A nanobody on the strands and helix of an Actinomycetota toxin

The surface covered by the binder in this study consisted of several strands of a toxin from Actinomycetota, together with the end of a helix, neighbouring loops and the amino terminus. The binder was a nanobody (VHH), and each mutant was built on the best design so far and ranked against it. All structures and outcomes were computed, and none was tested in the laboratory.

Target sequence: MEVLRSAFRHGILTEDIHHAVRYSLVLEQIGEDPVRYLVLGPACSGRLLELVVLDRPQGPAVIHAMGMRPKYQRLLPKGGSR

Starting nanobody: QLQLQESGPGLVKPSETLSLTCTVSGGSISSTFASWGWIRQPPGKGLEWIGDIEPSGSTNYNPSLENRVTISVDTSKNQFSLKLSSVTAADTAVYYCARTLRYNVSRLAGFVRGQGTLVTVSS

Structure prediction before any mutation:
Amino acid sequence: MEVLRSAFRHGILTEDIHHAVRYSLVLEQIGEDPVRYLVLGPACSGRLLELVVLDRPQGPAVIHAMGMRPKYQRLLPKGGSR
Amino acid sequence: QLQLQESGPGLVKPSETLSLTCTVSGGSISSTFASWGWIRQPPGKGLEWIGDIEPSGSTNYNPSLENRVTISVDTSKNQFSLKLSSVTAADTAVYYCARTLRYNVSRLAGFVRGQGTLVTVSS
């Protein structure tokens, strides 16, 4: 998975981006042409991040990463009520 | 918003093939970022991963089931399916379809699941 320069604008480390993808809780399509996904998952510390992943034919690329904004709280899974 | 819905018979006779379909809406099944999979929960037991299919068409199956499982994709219908052959009472479970990340370490931690469908194997 590639992490593009634009993903570093909010100071999120590459390690935390990879961790958030590896242990992600939410993946939701948020755009087309090109296809884009919202990914919500924890940094190494457990703090939730929001990522934007571009769905490219050659493979996915992370184009945005920052601390998860409150507006995405409703997308998180609730324990036991799946 | 992405949604997954299981469909198929709720009752299957022993030795026959369990066949389920998952219809995906609000997203494309052709994503290079996602894998599409099946999990099940037998009554009173934990979740069991059955298998998944990647964008390349490559399948990954639970070794305990792999000789009986086929997962396939129909991109024209935005659907993927499960066939489990030679079923017995041990295959009675709630079956869920799910989207997972290709890069996620857990095969049982579906990010988006269907509501589940009970399949009972009984004569």

Residues are numbered sequentially along each chain, not by an antibody scheme. The starting nanobody could not be placed on the toxin with confidence.

The predicted interaction suffered with Y103->K, in the binder's CDR3. Neither the tyrosine nor the lysine version had a reliable binding mode, so contacts could not explain the decline. The starting design was kept.

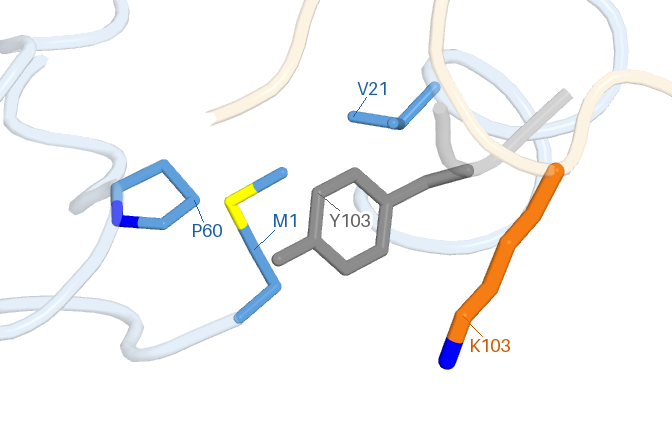
Binder substitution Y103->K beside target M1, V21 and P60, with the old side chain in gray, the new one in orange and target residues in blue. Here and below, any dashes link polar atoms that lie close in one sampled model; the description keeps to bonds found in a majority of the models.

A34->L, in CDR1, pushed predicted binding sharply upward. The nanobody now took a defined position, with the leucine resting against target L27 and Y37. The longer nonpolar side chain probably reached a hydrophobic patch on the strands that the methyl group of alanine could not cover. This mutant became the best design so far.

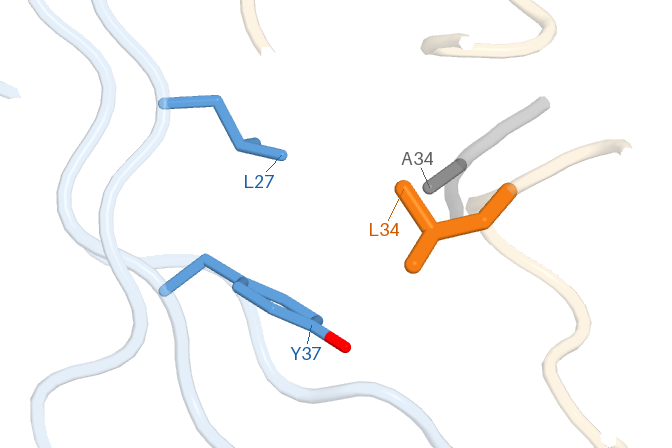
Binder substitution A34->L with target L27 and Y37.

For modelled binding, T32->I in CDR1 was highly detrimental. The threonine had hydrogen-bonded to target D55 through both backbone and side chain, bonded to the backbone of R56, and lain against P57 and G59. With isoleucine, the complex was no longer well defined. Isoleucine keeps the branched shape but lacks the hydroxyl, which suggested that this site needed a polar group. T32 stayed.

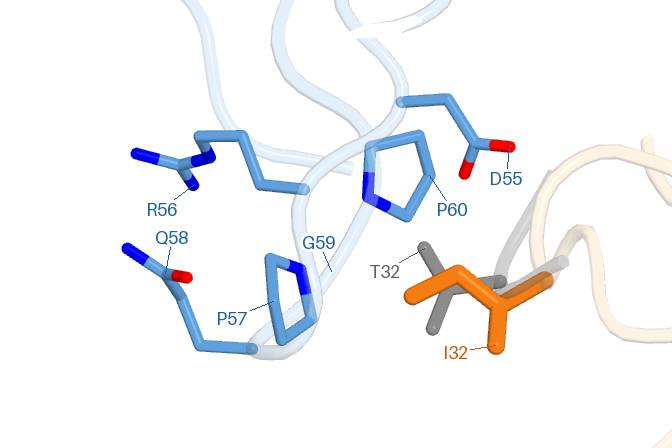
Binder substitution T32->I with the target segment from D55 to P60.

In CDR3, L101->N greatly raised predicted binding. The leucine had leaned on target L27, whereas asparagine hydrogen-bonded to target S24 and the backbone of V21. Binder F33 also gained contact with target M1, while binder N104 lost its bonds to the backbone of target V21, R22 and S24. A short amide plausibly suited the exposed polar groups where the helix ended. N101 was carried forward with L34.

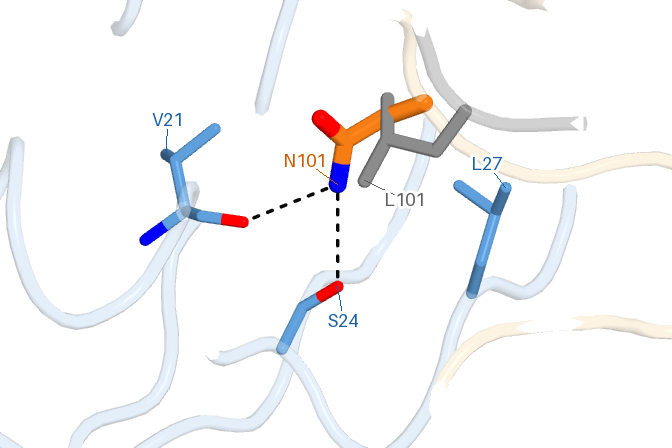
Binder substitution L101->N with target V21, S24 and L27.

With F33->L, in CDR1, the computed interaction suffered badly. The phenylalanine had sat among target M1, V21, L27, Y37, V39, V53 and P60, and leucine lost M1, V21 and V39. New contacts from binder N101 to target L27 and from binder N104 to the backbone of target S24 did not compensate. Leucine seemed too small for this broad hydrophobic site, and it was not kept.

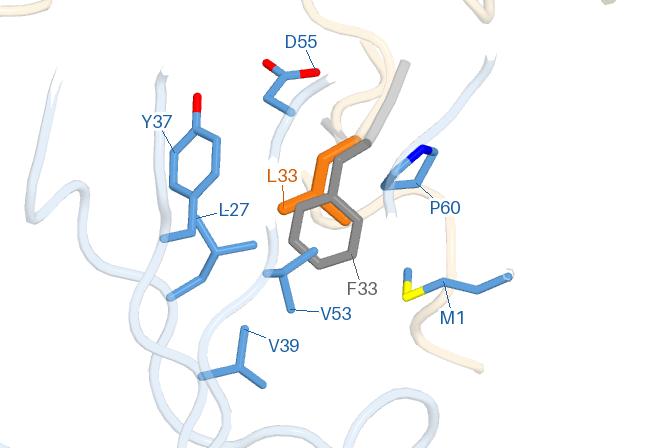
Binder substitution F33->L among target M1, L27, Y37, V39, V53 and P60.

F33->Y pushed expected binding downward. Tyrosine retained the ring's target neighbours except V21, and the penalty was smaller than for leucine. Its hydroxyl may have been costly to bury in nonpolar surroundings, where it gained no hydrogen bond. Phenylalanine remained.

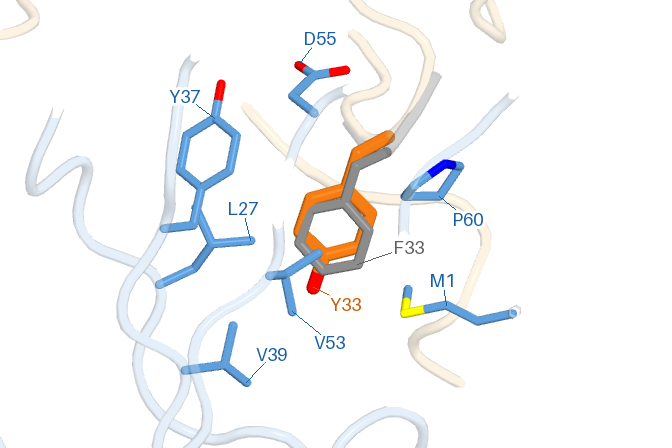
Binder substitution F33->Y among target M1, L27, Y37, V39, V53 and P60.

For predicted binding, Y103->Q was strongly detrimental. The tyrosine had covered target M1, V21 and P60, but glutamine reached only M1. Binder N101 also lost its hydrogen bonds to target V21 and S24, although binder N104 gained one to the S24 backbone. The ring, which was retained, may have both covered a nonpolar patch and steadied the adjoining part of CDR3.

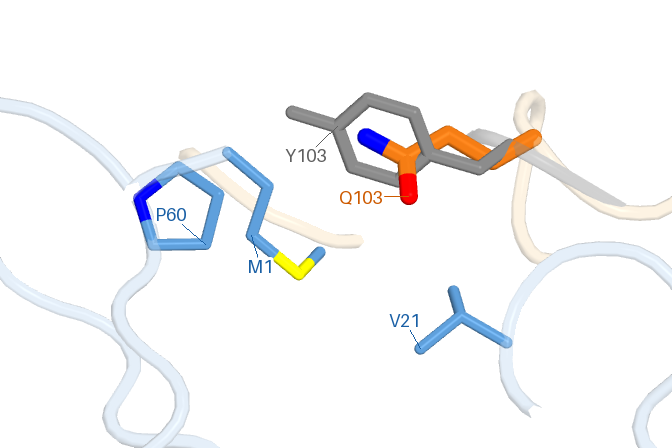
Binder substitution Y103->Q with target M1, V21 and P60.

T32->R kept modelled binding about steady. Arginine preserved the backbone hydrogen bond to target D55 and the contacts with P57 and G59. It gave up the threonine's side-chain bonds to D55 and R56 but bonded to the backbone of P57. Set beside isoleucine, this suggested that hydrogen bonding mattered more than size here. The best design so far was unchanged.

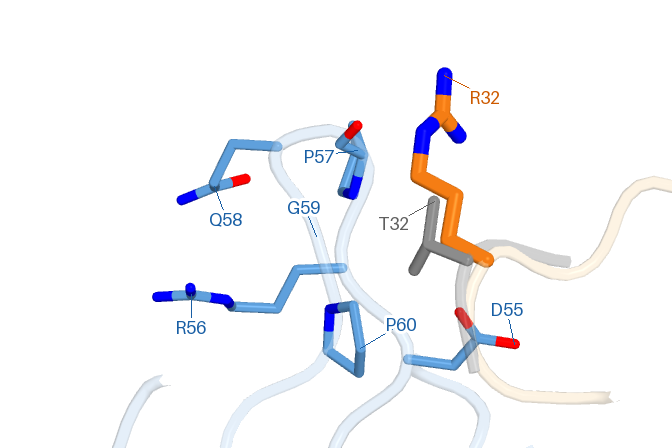
Binder substitution T32->R with the target segment from D55 to P60.

When Y103->F and F111->H were made together in CDR3, the predicted interaction benefited. Phenylalanine covered target M1, V21 and P60 as tyrosine had, so those contacts did not require the hydroxyl. Position 111 had no lasting contact with the toxin before or after. The contacts did not explain the gain, and neither substitution could be credited alone. Both joined L34 and N101 in the best design so far.

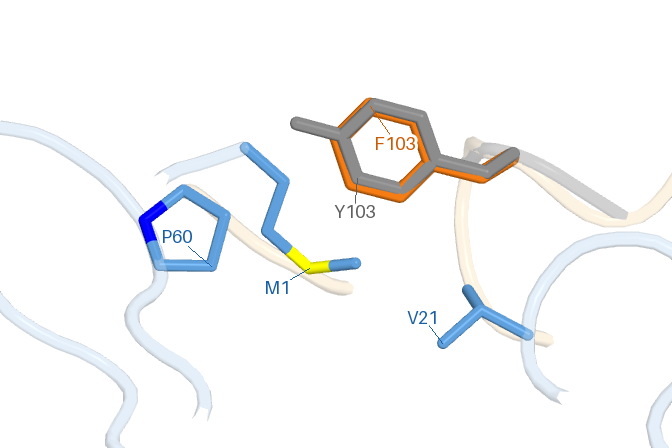
Binder substitution Y103->F with target M1, V21 and P60.

The pair F33->L and V105->T pushed computed binding steeply downward. Leucine again fell short of target M1 and V39, and binder N101 again picked up target L27. In CDR3, V105 had made a backbone-to-backbone hydrogen bond with target R22 and rested on R22 and Y23, whereas threonine kept only the packing against R22. F33->L had already been very damaging alone, so the share due to threonine was uncertain. Neither was adopted.

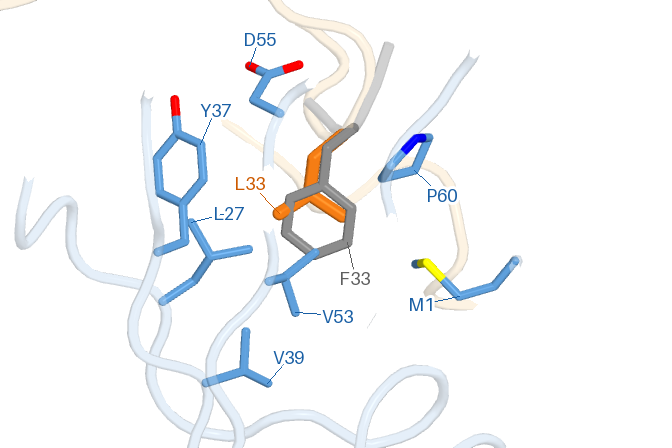
Binder substitution F33->L with target M1, L27, Y37, V39, V53 and P60.

For expected binding, L34->S was severely detrimental. Serine only grazed target L27 and Y37, which leucine had covered. New hydrogen bonds from binder S31 to target Y37 and from binder H111 to target S24 did not make up the loss. Like the original alanine, serine appeared to lack the nonpolar bulk for this patch, and L34 stayed.

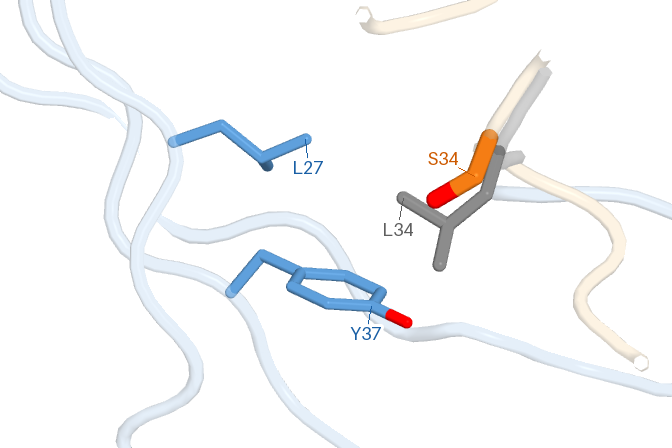
Binder substitution L34->S with target L27 and Y37.

Together, L34->I and R99->F held predicted binding roughly level. Isoleucine met target L27 and Y37 as leucine had. In CDR3, phenylalanine settled against L27, where arginine had only brushed L27 and Y37, and binder Q1 gained a hydrogen bond to target E28. Position 34 seemed to accept another large aliphatic residue, though opposing effects of the two substitutions could not be excluded. The pair was not carried forward.

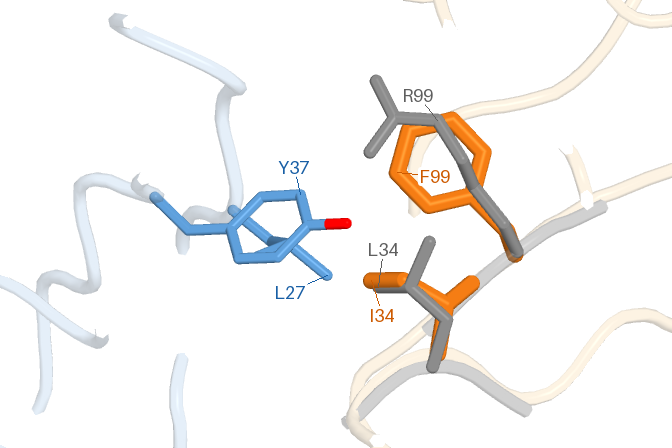
Binder substitutions L34->I and R99->F with target L27 and Y37.

With R107->P, in CDR3, the modelled interaction suffered. Neither residue made persistent contact with the toxin, while binder H111 gained hydrogen bonds to target S24 and contact with L25. These changes did not account for the decline. Proline restricts the backbone and may have altered the loop's shape. R107 was kept.

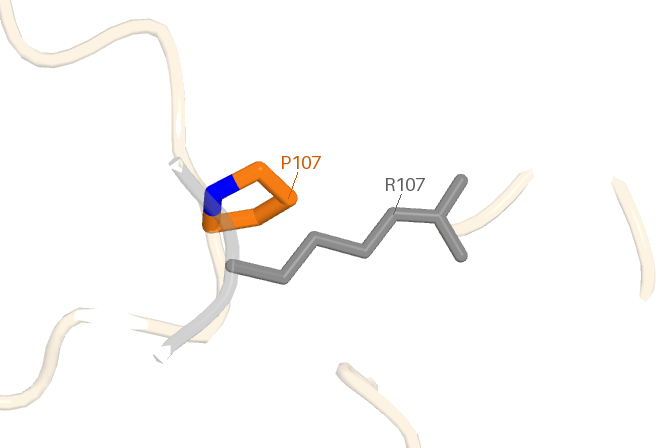
Binder substitution R107->P, with no target residue near enough to be drawn.

N104->L with V105->A, both in CDR3, moved predicted binding downward. Position 104 only skimmed target V21, R22 and S24 in either form, and alanine kept the valine's backbone bond to R22 and its contacts with R22 and Y23. Binder N101, however, lost its bond to the backbone of target V21, as binder H111 engaged target S24. A shift in the loop may have been responsible, but the substitutions were not tested separately. Both were set aside.

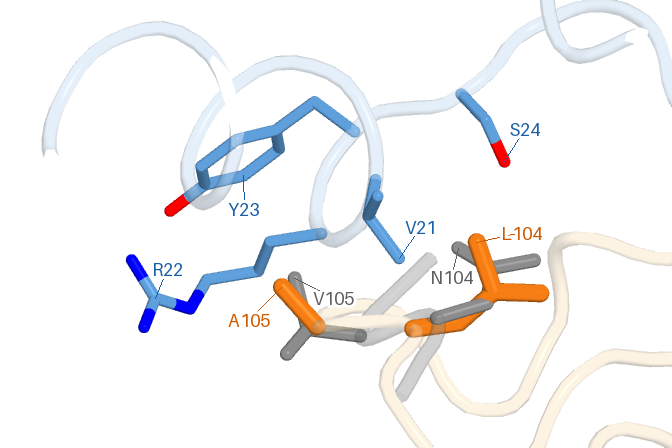
Binder substitutions N104->L and V105->A with target V21, R22, Y23 and S24.

For computed binding, the CDR3 combination of N101->Y and S106->G was very detrimental. Tyrosine lay against target L27, as the earlier leucine had, and the asparagine's hydrogen bonds to V21 and S24 disappeared. Glycine lost the serine's faint contact with target R22 and Y23. The result fitted a need for a compact polar residue at 101, although glycine could also have loosened the loop. The best design so far stood.

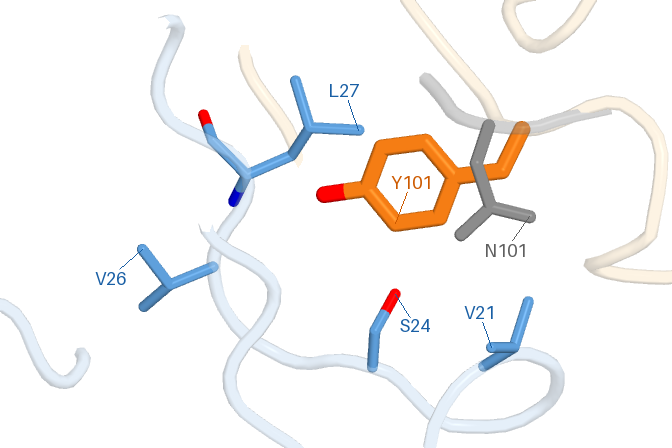
Binder substitution N101->Y with target V21, S24, V26 and L27.

F103->M lowered predicted binding. Methionine still touched target M1 and V21 but missed P60, and binder F33 lost contact with target M1. Binder H111 gained bonds to target S24 and contact with V26 without restoring the balance. A flexible nonpolar chain apparently replaced the ring only in part, and F103 remained.

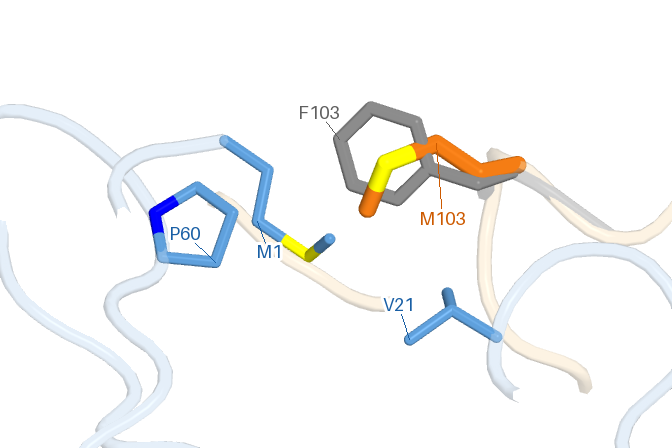
Binder substitution F103->M with target M1, V21 and P60.

With F33->N and F103->I together, the expected interaction suffered heavily. The two rings had shared target M1 and P60 and between them covered V21, L27, Y37, V39 and V53. Without them the nanobody could not be placed reliably. Loss of hydrophobic cover was the likely cause, though it could not be divided between the substitutions, and both were dropped.

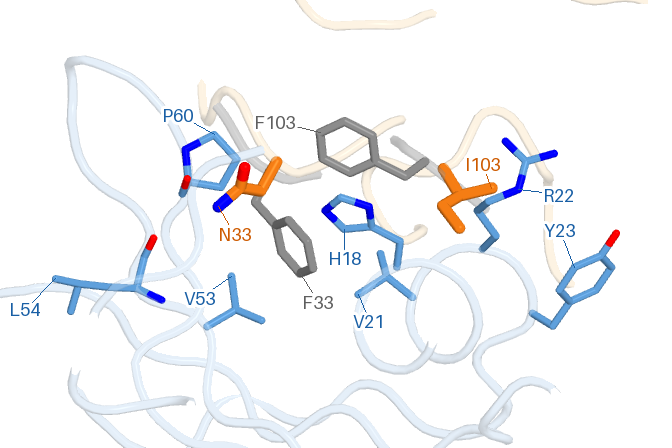
Binder substitutions F33->N and F103->I, laid onto the earlier design's pose, with target residues including V21, R22, Y23, V53 and P60.

T32->S pushed modelled binding essentially neither up nor down. Serine kept the hydrogen bonds to target D55 and R56 and the contact with G59, losing only the contact with P57. This pointed to the hydroxyl as the useful part of threonine, with the methyl group largely dispensable. T32 was retained.

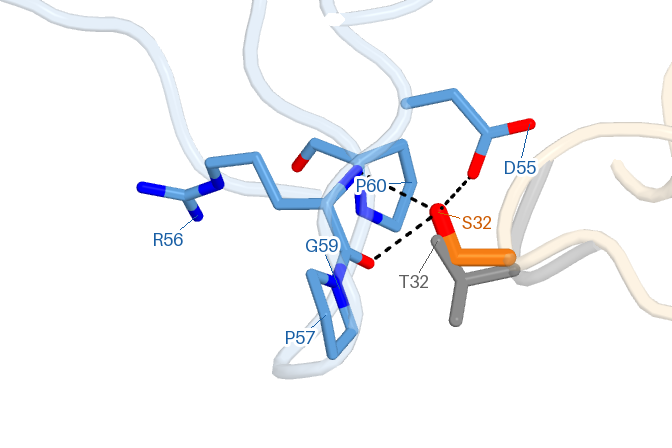
Binder substitution T32->S with target D55, R56, P57, G59 and P60.

For predicted binding, F33->R was profoundly detrimental. Where phenylalanine had nestled among target M1, L27, Y37, V39, V53 and P60, arginine gave no dependable binding mode. A charged group was presumably hard to accommodate in so nonpolar a site, and the substitution was not kept.

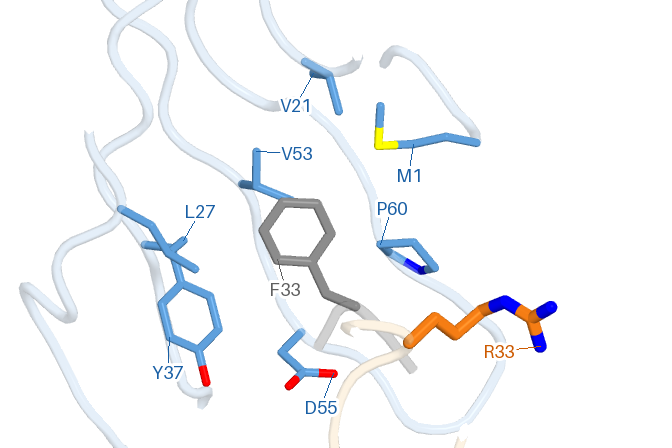
Binder substitution F33->R, laid onto the earlier design's pose, with target residues including M1, V21, L27, Y37, V53 and P60.

The best design overall carried A34->L, L101->N, Y103->F and F111->H. It ranked far above the start, and its interface was predicted with confidence.

Final nanobody: QLQLQESGPGLVKPSETLSLTCTVSGGSISSTFLSWGWIRQPPGKGLEWIGDIEPSGSTNYNPSLENRVTISVDTSKNQFSLKLSSVTAADTAVYYCARTNRFNVSRLAGHVRGQGTLVTVSS

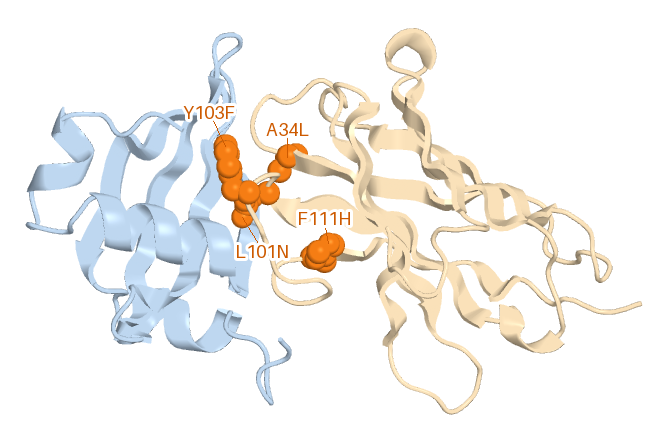
The whole final complex, with the target in pale blue, the binder in pale orange and the side chains that differ from the start as orange spheres.

The predictions favored a binder with a hydrophobic centre and hydrogen bonds on either side. At the centre, phenylalanine at binder position 33 fitted the site lined by target M1, L27, Y37, V39, V53 and P60 better than any replacement tried. Position 34 called for a large aliphatic side chain, leucine or possibly isoleucine, over target L27 and Y37. Position 103 did best with an aromatic ring over target M1, V21 and P60.

On one flank, the predictions favored a hydrogen-bonding side chain at binder position 32 beside target D55 to P57, with threonine, serine and arginine about equal. On the other, they favored asparagine at 101, bonded to target V21 and S24, while binder V105 lay along target R22 and Y23. Hydrogen bonds from binder Q1, L2 and S31 to target E32, Q29 and D55, respectively, completed the modelled interface, although those positions were never varied.

The predictions weighed against smaller, more polar or charged residues at 33, small residues at 34, nonaromatic residues at 103, isoleucine at 32, bulky hydrophobic residues at 101 and proline at 107. Extra hydrogen bonds at the margins did not restore predicted binding once the central packing had been weakened.